The target is a bacterial thioesterase, or possibly one domain of it, with the sequence: MFRVTIAVRADDLDPNGHVRGPAYLAYADHARWVCVRAAGIDPADLAARRIGPVNLETTVRFHRELVPGSEVSVSCEFRYSEGKTSRVEQEFRTPDGTLVASVSSVSGLLDLDRRRLLPGPGAYWQELAARPELLGLAPKTT

The starting design is a minibinder of 75 residues: GLRITLEVPGVEPDEEDAQEFAERARDLVAEALGEPSDAFEVTFTLRREVDEEGNLDDADGNPLPATLRVVIERR

The two are predicted to dock like this:
Amino acid sequence: MFRVTIAVRADDLDPNGHVRGPAYLAYADHARWVCVRAAGIDPADLAARRIGPVNLETTVRFHRELVPGSEVSVSCEFRYSEGKTSRVEQEFRTPDGTLVASVSSVSGLLDLDRRRLLPGPGAYWQELAARPELLGLAPKTT
Amino acid sequence: GLRITLEVPGVEPDEEDAQEFAERARDLVAEALGEPSDAFEVTFTLRREVDEEGNLDDADGNPLPATLRVVIERR
């Protein structure tokens, strides 16, 4: 399971010293992009093809407040179905393993010129990634 | 236990606004019941509409709407 450790920054705190709600969305997005980059996909590769990911559905569940001075571990688990979408499941945990939040995302791969979803996003990721197994896809045979 | 569901169709697909709305709704429920906000879990779902062909915009070039659903439950 791919994980990203994020140090909570002072900028992310509310006046009471607790992590602001919007920061969780930013952490989730960051973790997804770290995973995509680790798989070998550069944003320039996407731009060259005039494609980009788009979130179609986001579900956020909050369990505990994340306190200052903490690190949070954000997991990424990618899943694919037939059709034009994929799903990412993300869990936010403190170092002691406490679940503080979860984010479930359904996304597509957008033709940026038409603003229209492309079919089979997994096939695009499989072609572009050096290490597609990091995105929940079959490893390359070469 | 208590479970409150709010469903708001026709919203813009703005995740930060959705999260802020969900947190505010949880806080208002807690206040109305005289309980601390952390007595309640909150979940929000923001879903963008996509047409049958996969388009995110309608024929006039306007974004298809999103729906926000907020669920507030006592822990």

The site centres on a target strand running from Val54 to Phe62, which pairs with the binder's second strand through backbone hydrogen bonds. The binder's first helix lies against a target helix bearing Gly21, Pro22 and Leu25, while a binder loop reaches target Leu110, Arg115 and Leu117. All structures and outcomes here come from a predictive model and its scoring, not from experiment. Each variant is built on and compared with the best design so far, called the baseline.

The first variant changes phenylalanine 44 to tryptophan in the binder's second strand, and it is predicted to stabilize the complex. Both residues form a backbone hydrogen bond with target Val60 and rest against it. The larger indole ring leaves target Phe62 and reaches Leu25 and Thr58, while binder Gln19 loses its contact with Leu25 and its hydrogen bond to Gly21. Tryptophan probably fills the space between the target's helix and strand more completely. It joins the baseline.

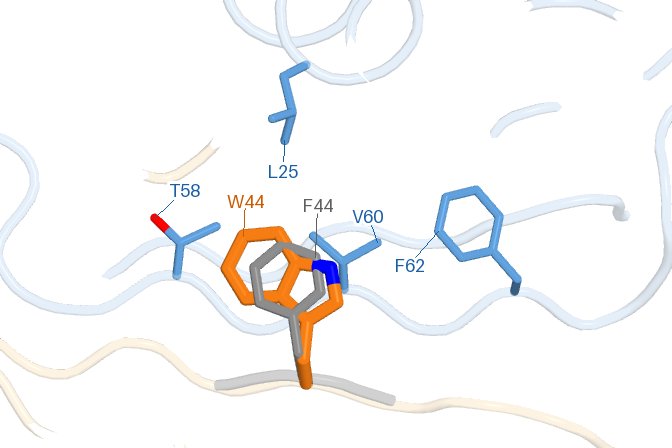
Phenylalanine 44 to tryptophan, with the old side chain in gray, the new one in orange, and target Leu25, Thr58, Val60 and Phe62 in blue. Each close-up shows one of several predicted models, with close polar atoms joined by dashes; the description keeps to bonds found in a majority of the models.

Changing tryptophan 44 to phenylalanine, together with aspartate 57 to phenylalanine in the loop, gives a large predicted loss. Position 44 no longer reaches target Leu25 or Thr58. Binder Phe57 still touches target Arg115 but cannot form the aspartate's salt bridge, and binder Leu56 loses its backbone hydrogen bond to that arginine. Both mutations may contribute, and neither is kept.

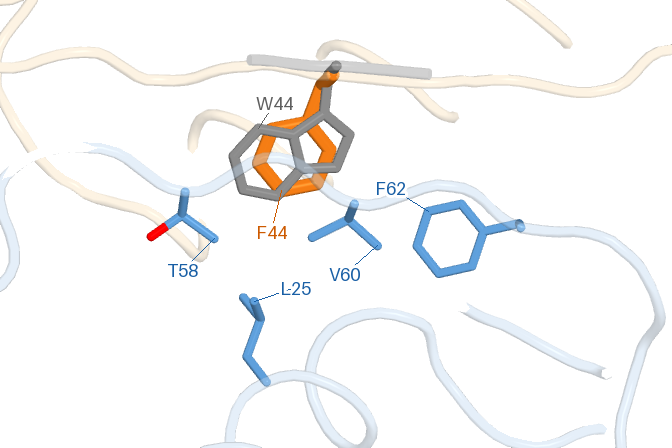
Tryptophan 44 to phenylalanine, beside target Leu25, Thr58, Val60 and Phe62.

The next variant combines glutamate 15 to glutamine, in the first helix, with arginine 75 to tyrosine, at the C terminus. It is inferior by the score and is set aside. Binder Glu15 hydrogen bonds to target Asn55 and Thr58, whereas glutamine finds no lasting partner. Tyrosine preserves the hydrogen bond from position 75 to the backbone of target His63, so suspicion falls on position 15, although the pair cannot settle the matter.

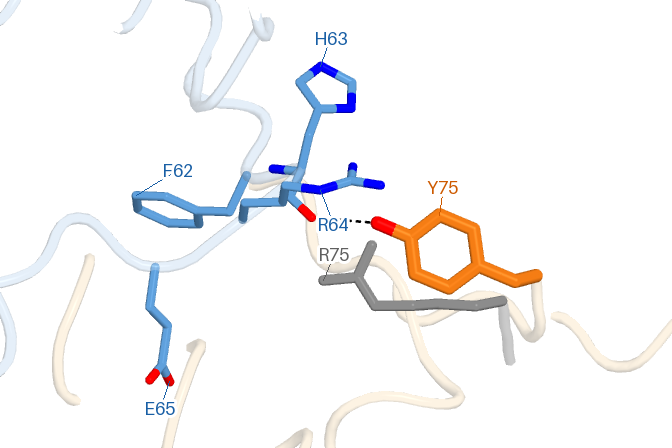
Arginine 75 to tyrosine, near target Phe62, His63, Arg64 and Glu65.

With tryptophan 44 to leucine and leucine 46 to tyrosine, both in the pairing strand, the modelled interaction gets much weaker. The backbone hydrogen bonds to target Val60 and Thr58 survive, but leucine reproduces none of the indole's packing, and tyrosine adds no contact. Binder Glu15 also loses its bond to target Asn55. Strand pairing alone appears insufficient, and the baseline stands.

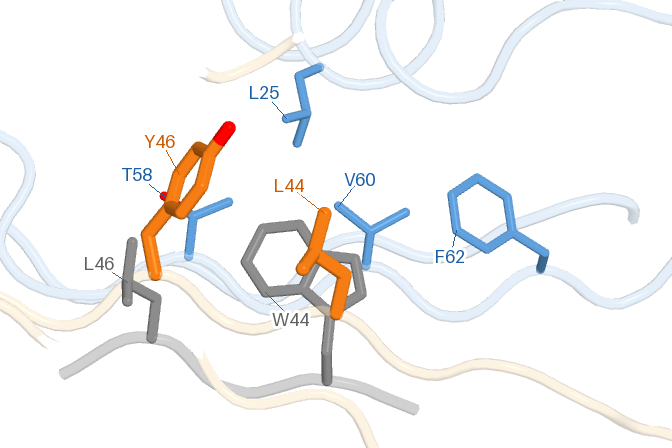
Tryptophan 44 to leucine and leucine 46 to tyrosine, with target Leu25, Thr58, Val60 and Phe62.

Glutamate 15 to asparagine, made alone, is predicted to be harmful. The hydrogen bonds to target Asn55 and Thr58 disappear, and a new salt bridge between binder Arg47 and target Glu57 does not compensate. Asparagine is both shorter and neutral, but glutamine loses the same contacts at full length, which suggests that the charged carboxylate matters. Glu15 stays.

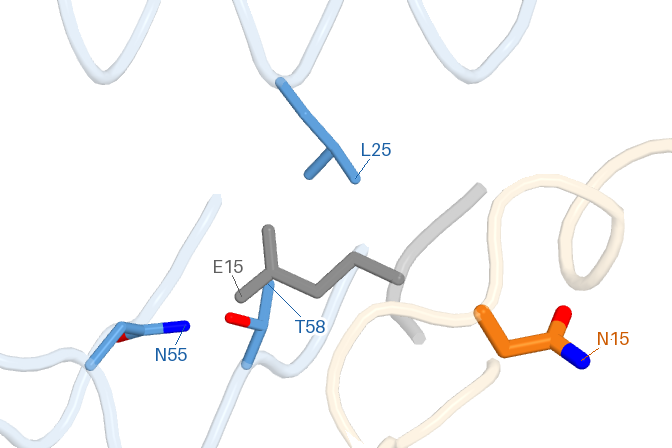
Glutamate 15 to asparagine, near target Leu25, Asn55 and Thr58.

Threonine 43 to tryptophan in the strand, paired with valine 50 to phenylalanine in the loop, is predicted to destabilize the complex greatly. Trp43 gives up a hydrogen bond to target Arg61, though it lies against that residue and Thr59. Phe50 keeps target Leu117 and adds target Leu56 and Thr85. Meanwhile, binder Val42 loses both its backbone hydrogen bond and its packing with target Phe62. The added bulk may pry open one end of the paired strands, and the variant is dropped.

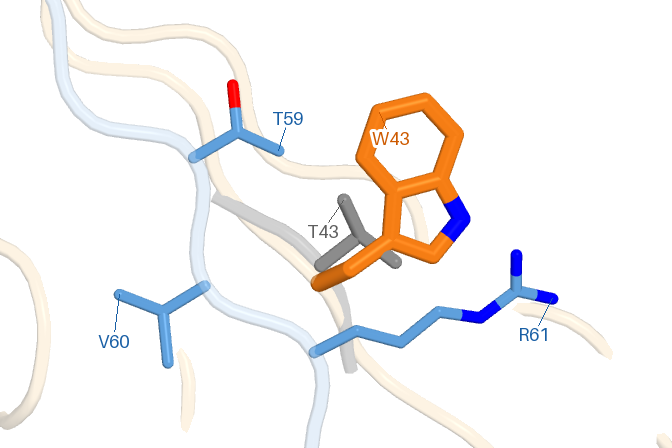
Threonine 43 to tryptophan, opposite target Thr59, Val60 and Arg61.

Two adjacent strand mutations, glutamate 41 to lysine and valine 42 to leucine, give a predicted gain. Position 41 surrenders a salt bridge with target Arg61 and now only grazes Phe62 and His63. Leu42 keeps the backbone bond and packing with target Phe62, and binder Gln19 gains contact with target Pro22. Leucine may fit the aromatic ring better, but the contacts do not clearly explain the result. Both mutations enter the baseline.

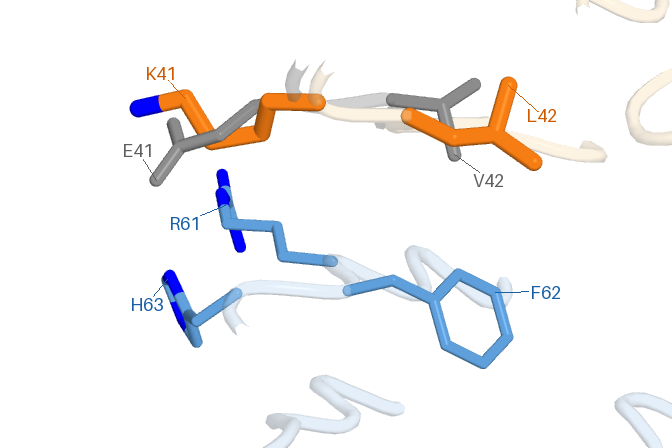
Valine 42 to leucine and glutamate 41 to lysine, with target Arg61, Phe62 and His63.

Mutating the binder's loop residue asparagine 55 to arginine leaves the modelled interaction about the same. A hydrogen bond to target Arg116 gives way to packing that brings two positive charges together. Binder Leu56 also shifts, leaving target Leu110 and Arg115 for target Leu56. The loop seems to accommodate the change without benefit, so asparagine remains.

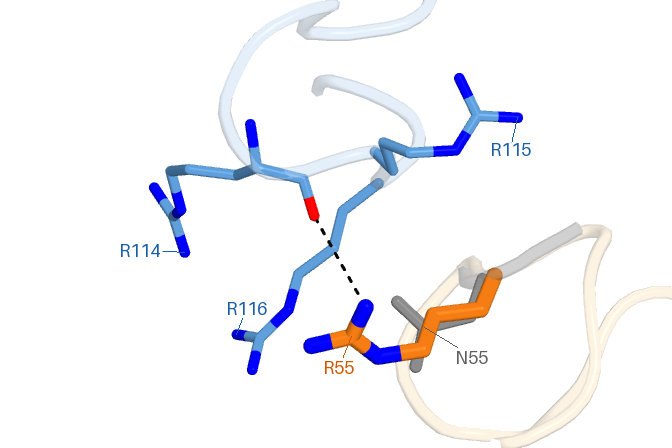
Asparagine 55 to arginine, beside target Arg114, Arg115 and Arg116.

A variant carrying glutamine 19 to leucine in the helix and threonine 43 to phenylalanine in the strand is inferior by the score. Leu19 touches the same target residues as glutamine, namely Gly21, Pro22, Leu25 and Phe62, and Phe43 still meets target Arg61. However, binder Glu23 loses its hydrogen bond to the backbone of target Gly21. The helix may sit less well, though neither mutation can be blamed alone. Both are discarded.

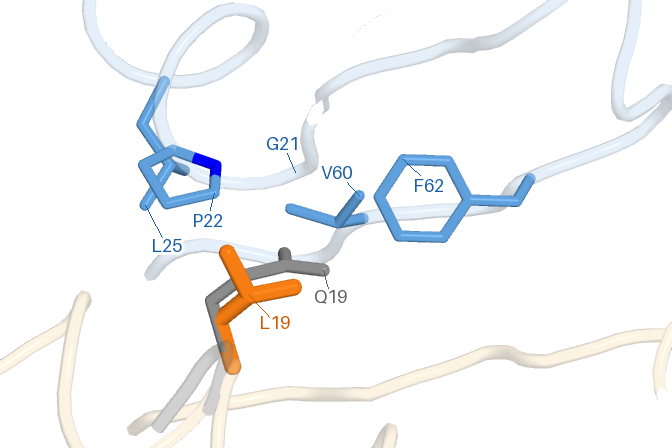
Glutamine 19 to leucine, among target Gly21, Pro22, Leu25, Val60 and Phe62.

Combining tryptophan 44 to glutamate with leucine 46 to tyrosine is predicted to be very harmful. Both positions keep their backbone bonds, Glu44 touches target Phe62, and Tyr46 reaches target Leu25. Yet the indole's packing is gone, and binder Glu15 loses its hold on target Asn55 and Thr58. A carboxylate is probably costly in these largely nonpolar surroundings. The baseline is unchanged.

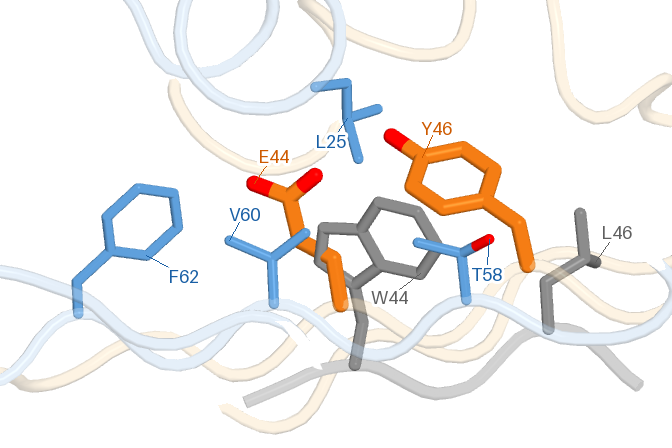
Tryptophan 44 to glutamate and leucine 46 to tyrosine, with target Leu25, Thr58, Val60 and Phe62.

Lysine 41 to leucine and arginine 75 to leucine are together predicted to be harmless, but bring no gain. Position 41 still only brushes target Phe62 and His63, while position 75 loses its hydrogen bond to the His63 backbone. Neither side chain appears to contribute much, and the baseline keeps lysine and arginine.

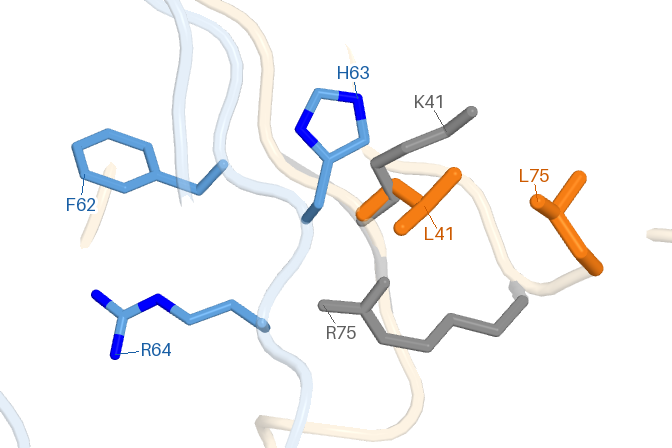
Arginine 75 to leucine and lysine 41 to leucine, near target Phe62, His63 and Arg64.

When tryptophan 44 to leucine accompanies arginine 48 to phenylalanine, further along the strand, the variant is far inferior by the score. Phe48 preserves the backbone bond and packing with target Leu56 and removes a positive charge near target Arg115. Leu44, however, loses the packing against target Leu25, Thr58 and Val60, and binder Glu15 loses its bond to target Asn55. New helix contacts do not make up the difference. The missing indole is the likeliest cause, and neither mutation is retained.

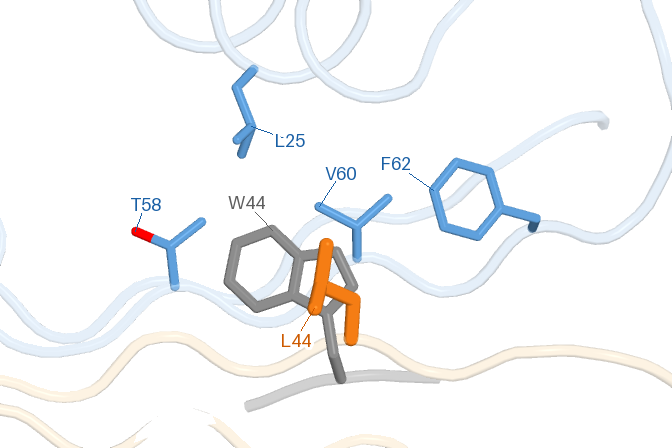
Tryptophan 44 to leucine, beside target Leu25, Thr58, Val60 and Phe62.

Threonine 43 to glutamate, on its own, is essentially neutral by the score. Glutamate maintains contact with target Arg61, adds a salt bridge to it and touches Thr59. An ion pair may repay little more than the cost of drawing its charges away from water, so an extra contact need not be an improvement. Threonine stays.

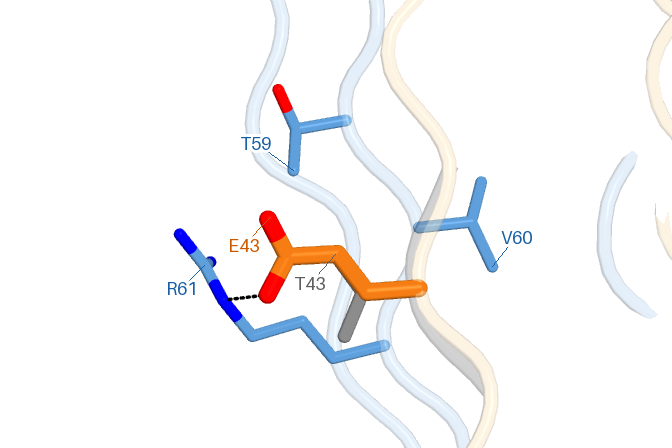
Threonine 43 to glutamate, opposite target Thr59, Val60 and Arg61.

With aspartate 57 to serine and arginine 75 to tryptophan, the modelled interaction gets weaker. Serine loses the salt bridge and packing with target Arg115, and binder Leu56 comes away from target Leu110 and Arg115. Trp75 rests against target His63 instead of hydrogen bonding to it. Since position 75 has already lost that bond without evident cost, the loosened loop is the more plausible explanation. The baseline stands.

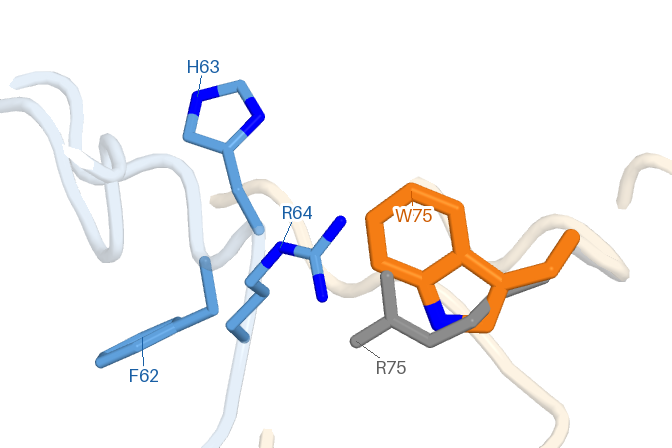
Arginine 75 to tryptophan, near target Phe62, His63 and Arg64.

Two binder loop mutations, aspartate 38 to asparagine and asparagine 55 to tyrosine, produce no appreciable predicted change. Position 38 remains at the fringe of target Glu65, and tyrosine replaces the hydrogen bond to target Arg116 with packing. Binder Arg47 gains a salt bridge with target Glu57. Both positions seem permissive, and neither mutation is adopted.

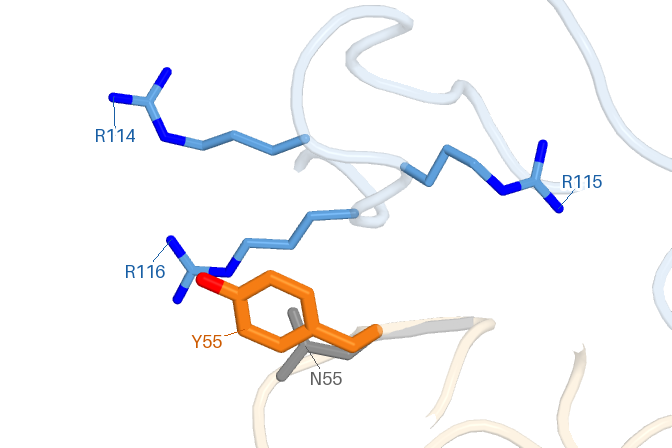
Asparagine 55 to tyrosine, beside target Arg114, Arg115 and Arg116.

In the first helix, glutamine 19 to alanine with glutamate 23 to aspartate is predicted to be helpful. Ala19 keeps contact with target Gly21 and Pro22 but no longer reaches Leu25 or Phe62, and Asp23 preserves the hydrogen bond to the Gly21 backbone. Binder Glu20 now touches target Pro22 and forms a salt bridge with target Arg20, while binder Arg26 pairs with target Glu65. The shorter side chains may let the helix settle where these charges can meet. Their separate effects are unknown, and both join the baseline.

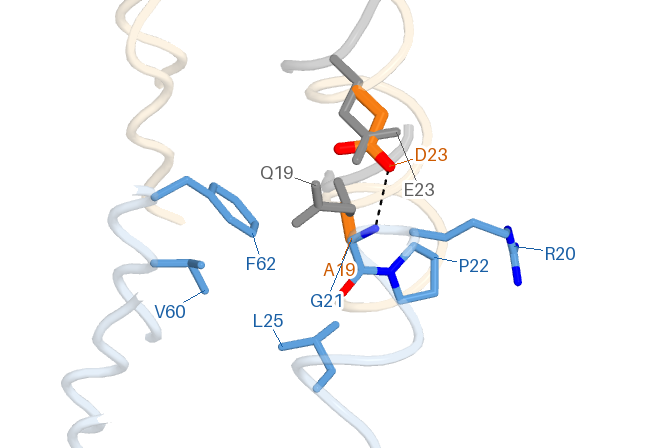
Glutamine 19 to alanine and glutamate 23 to aspartate, with target Arg20, Gly21, Pro22, Leu25, Val60 and Phe62.

Leucine 46 to tyrosine in the strand, with valine 50 to serine in the loop, brings a predicted loss. Valine lies against target Leu56 and Leu117, whereas the small, polar serine scarcely reaches Leu117. Tyr46 keeps its backbone bond to target Thr58, but binder Glu15 loses its bond to target Asn55, as in the other variants containing this tyrosine. Either change could be responsible, and a new salt bridge from binder Glu53 to target Arg116 does not offset them. The variant is not kept.

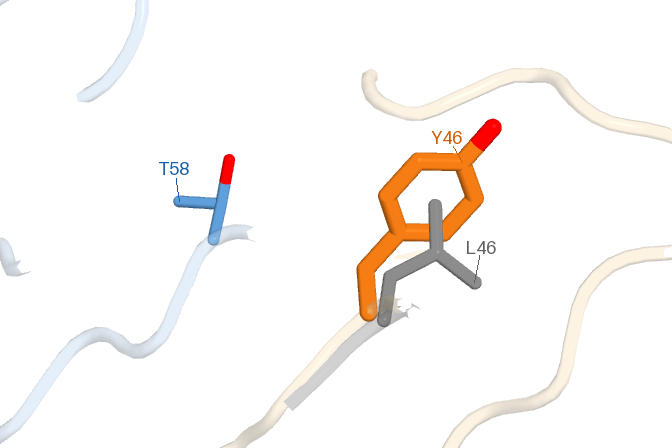
Leucine 46 to tyrosine, beside target Thr58.

The best design overall therefore carries glutamine 19 to alanine, glutamate 23 to aspartate, glutamate 41 to lysine, valine 42 to leucine and phenylalanine 44 to tryptophan. It is far superior to the starting design by the score, and its interface is predicted with confidence.

Its sequence is: GLRITLEVPGVEPDEEDAAEFADRARDLVAEALGEPSDAFKLTWTLRREVDEEGNLDDADGNPLPATLRVVIERR

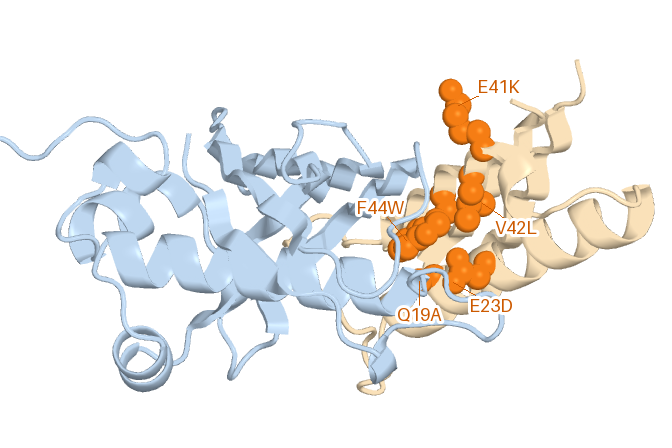
The whole final complex, with the target in pale blue, the binder in pale orange and the side chains that differ from the start as orange spheres.

Against this target, the predictions favor a binder strand whose positions 42, 44, 46 and 48 pair with the backbone of target Phe62, Val60, Thr58 and Leu56. Tryptophan at 44, spanning the target's strand and Leu25, has the clearest support: it gives a predicted gain alone, and every variant that removes it fares far worse. Glutamate at 15, bonded to target Asn55 and Thr58, is preferred to a neutral amide.

Evidence from paired mutations is less certain. It favors leucine at 42 alongside lysine at 41, and the short pair Ala19 and Asp23 against the target's helix, with binder Glu20 and Arg26 meeting opposite charges. In the loop, it favors keeping valine at 50 against the target's leucines and aspartate at 57 against target Arg115. Binder positions 38, 41, 55 and 75 appear tolerant. The predictions argue against a smaller or charged residue at 44, against aromatic residues at 43 or 46 in the combinations tried, and against adding side chain contacts at the expense of backbone pairing.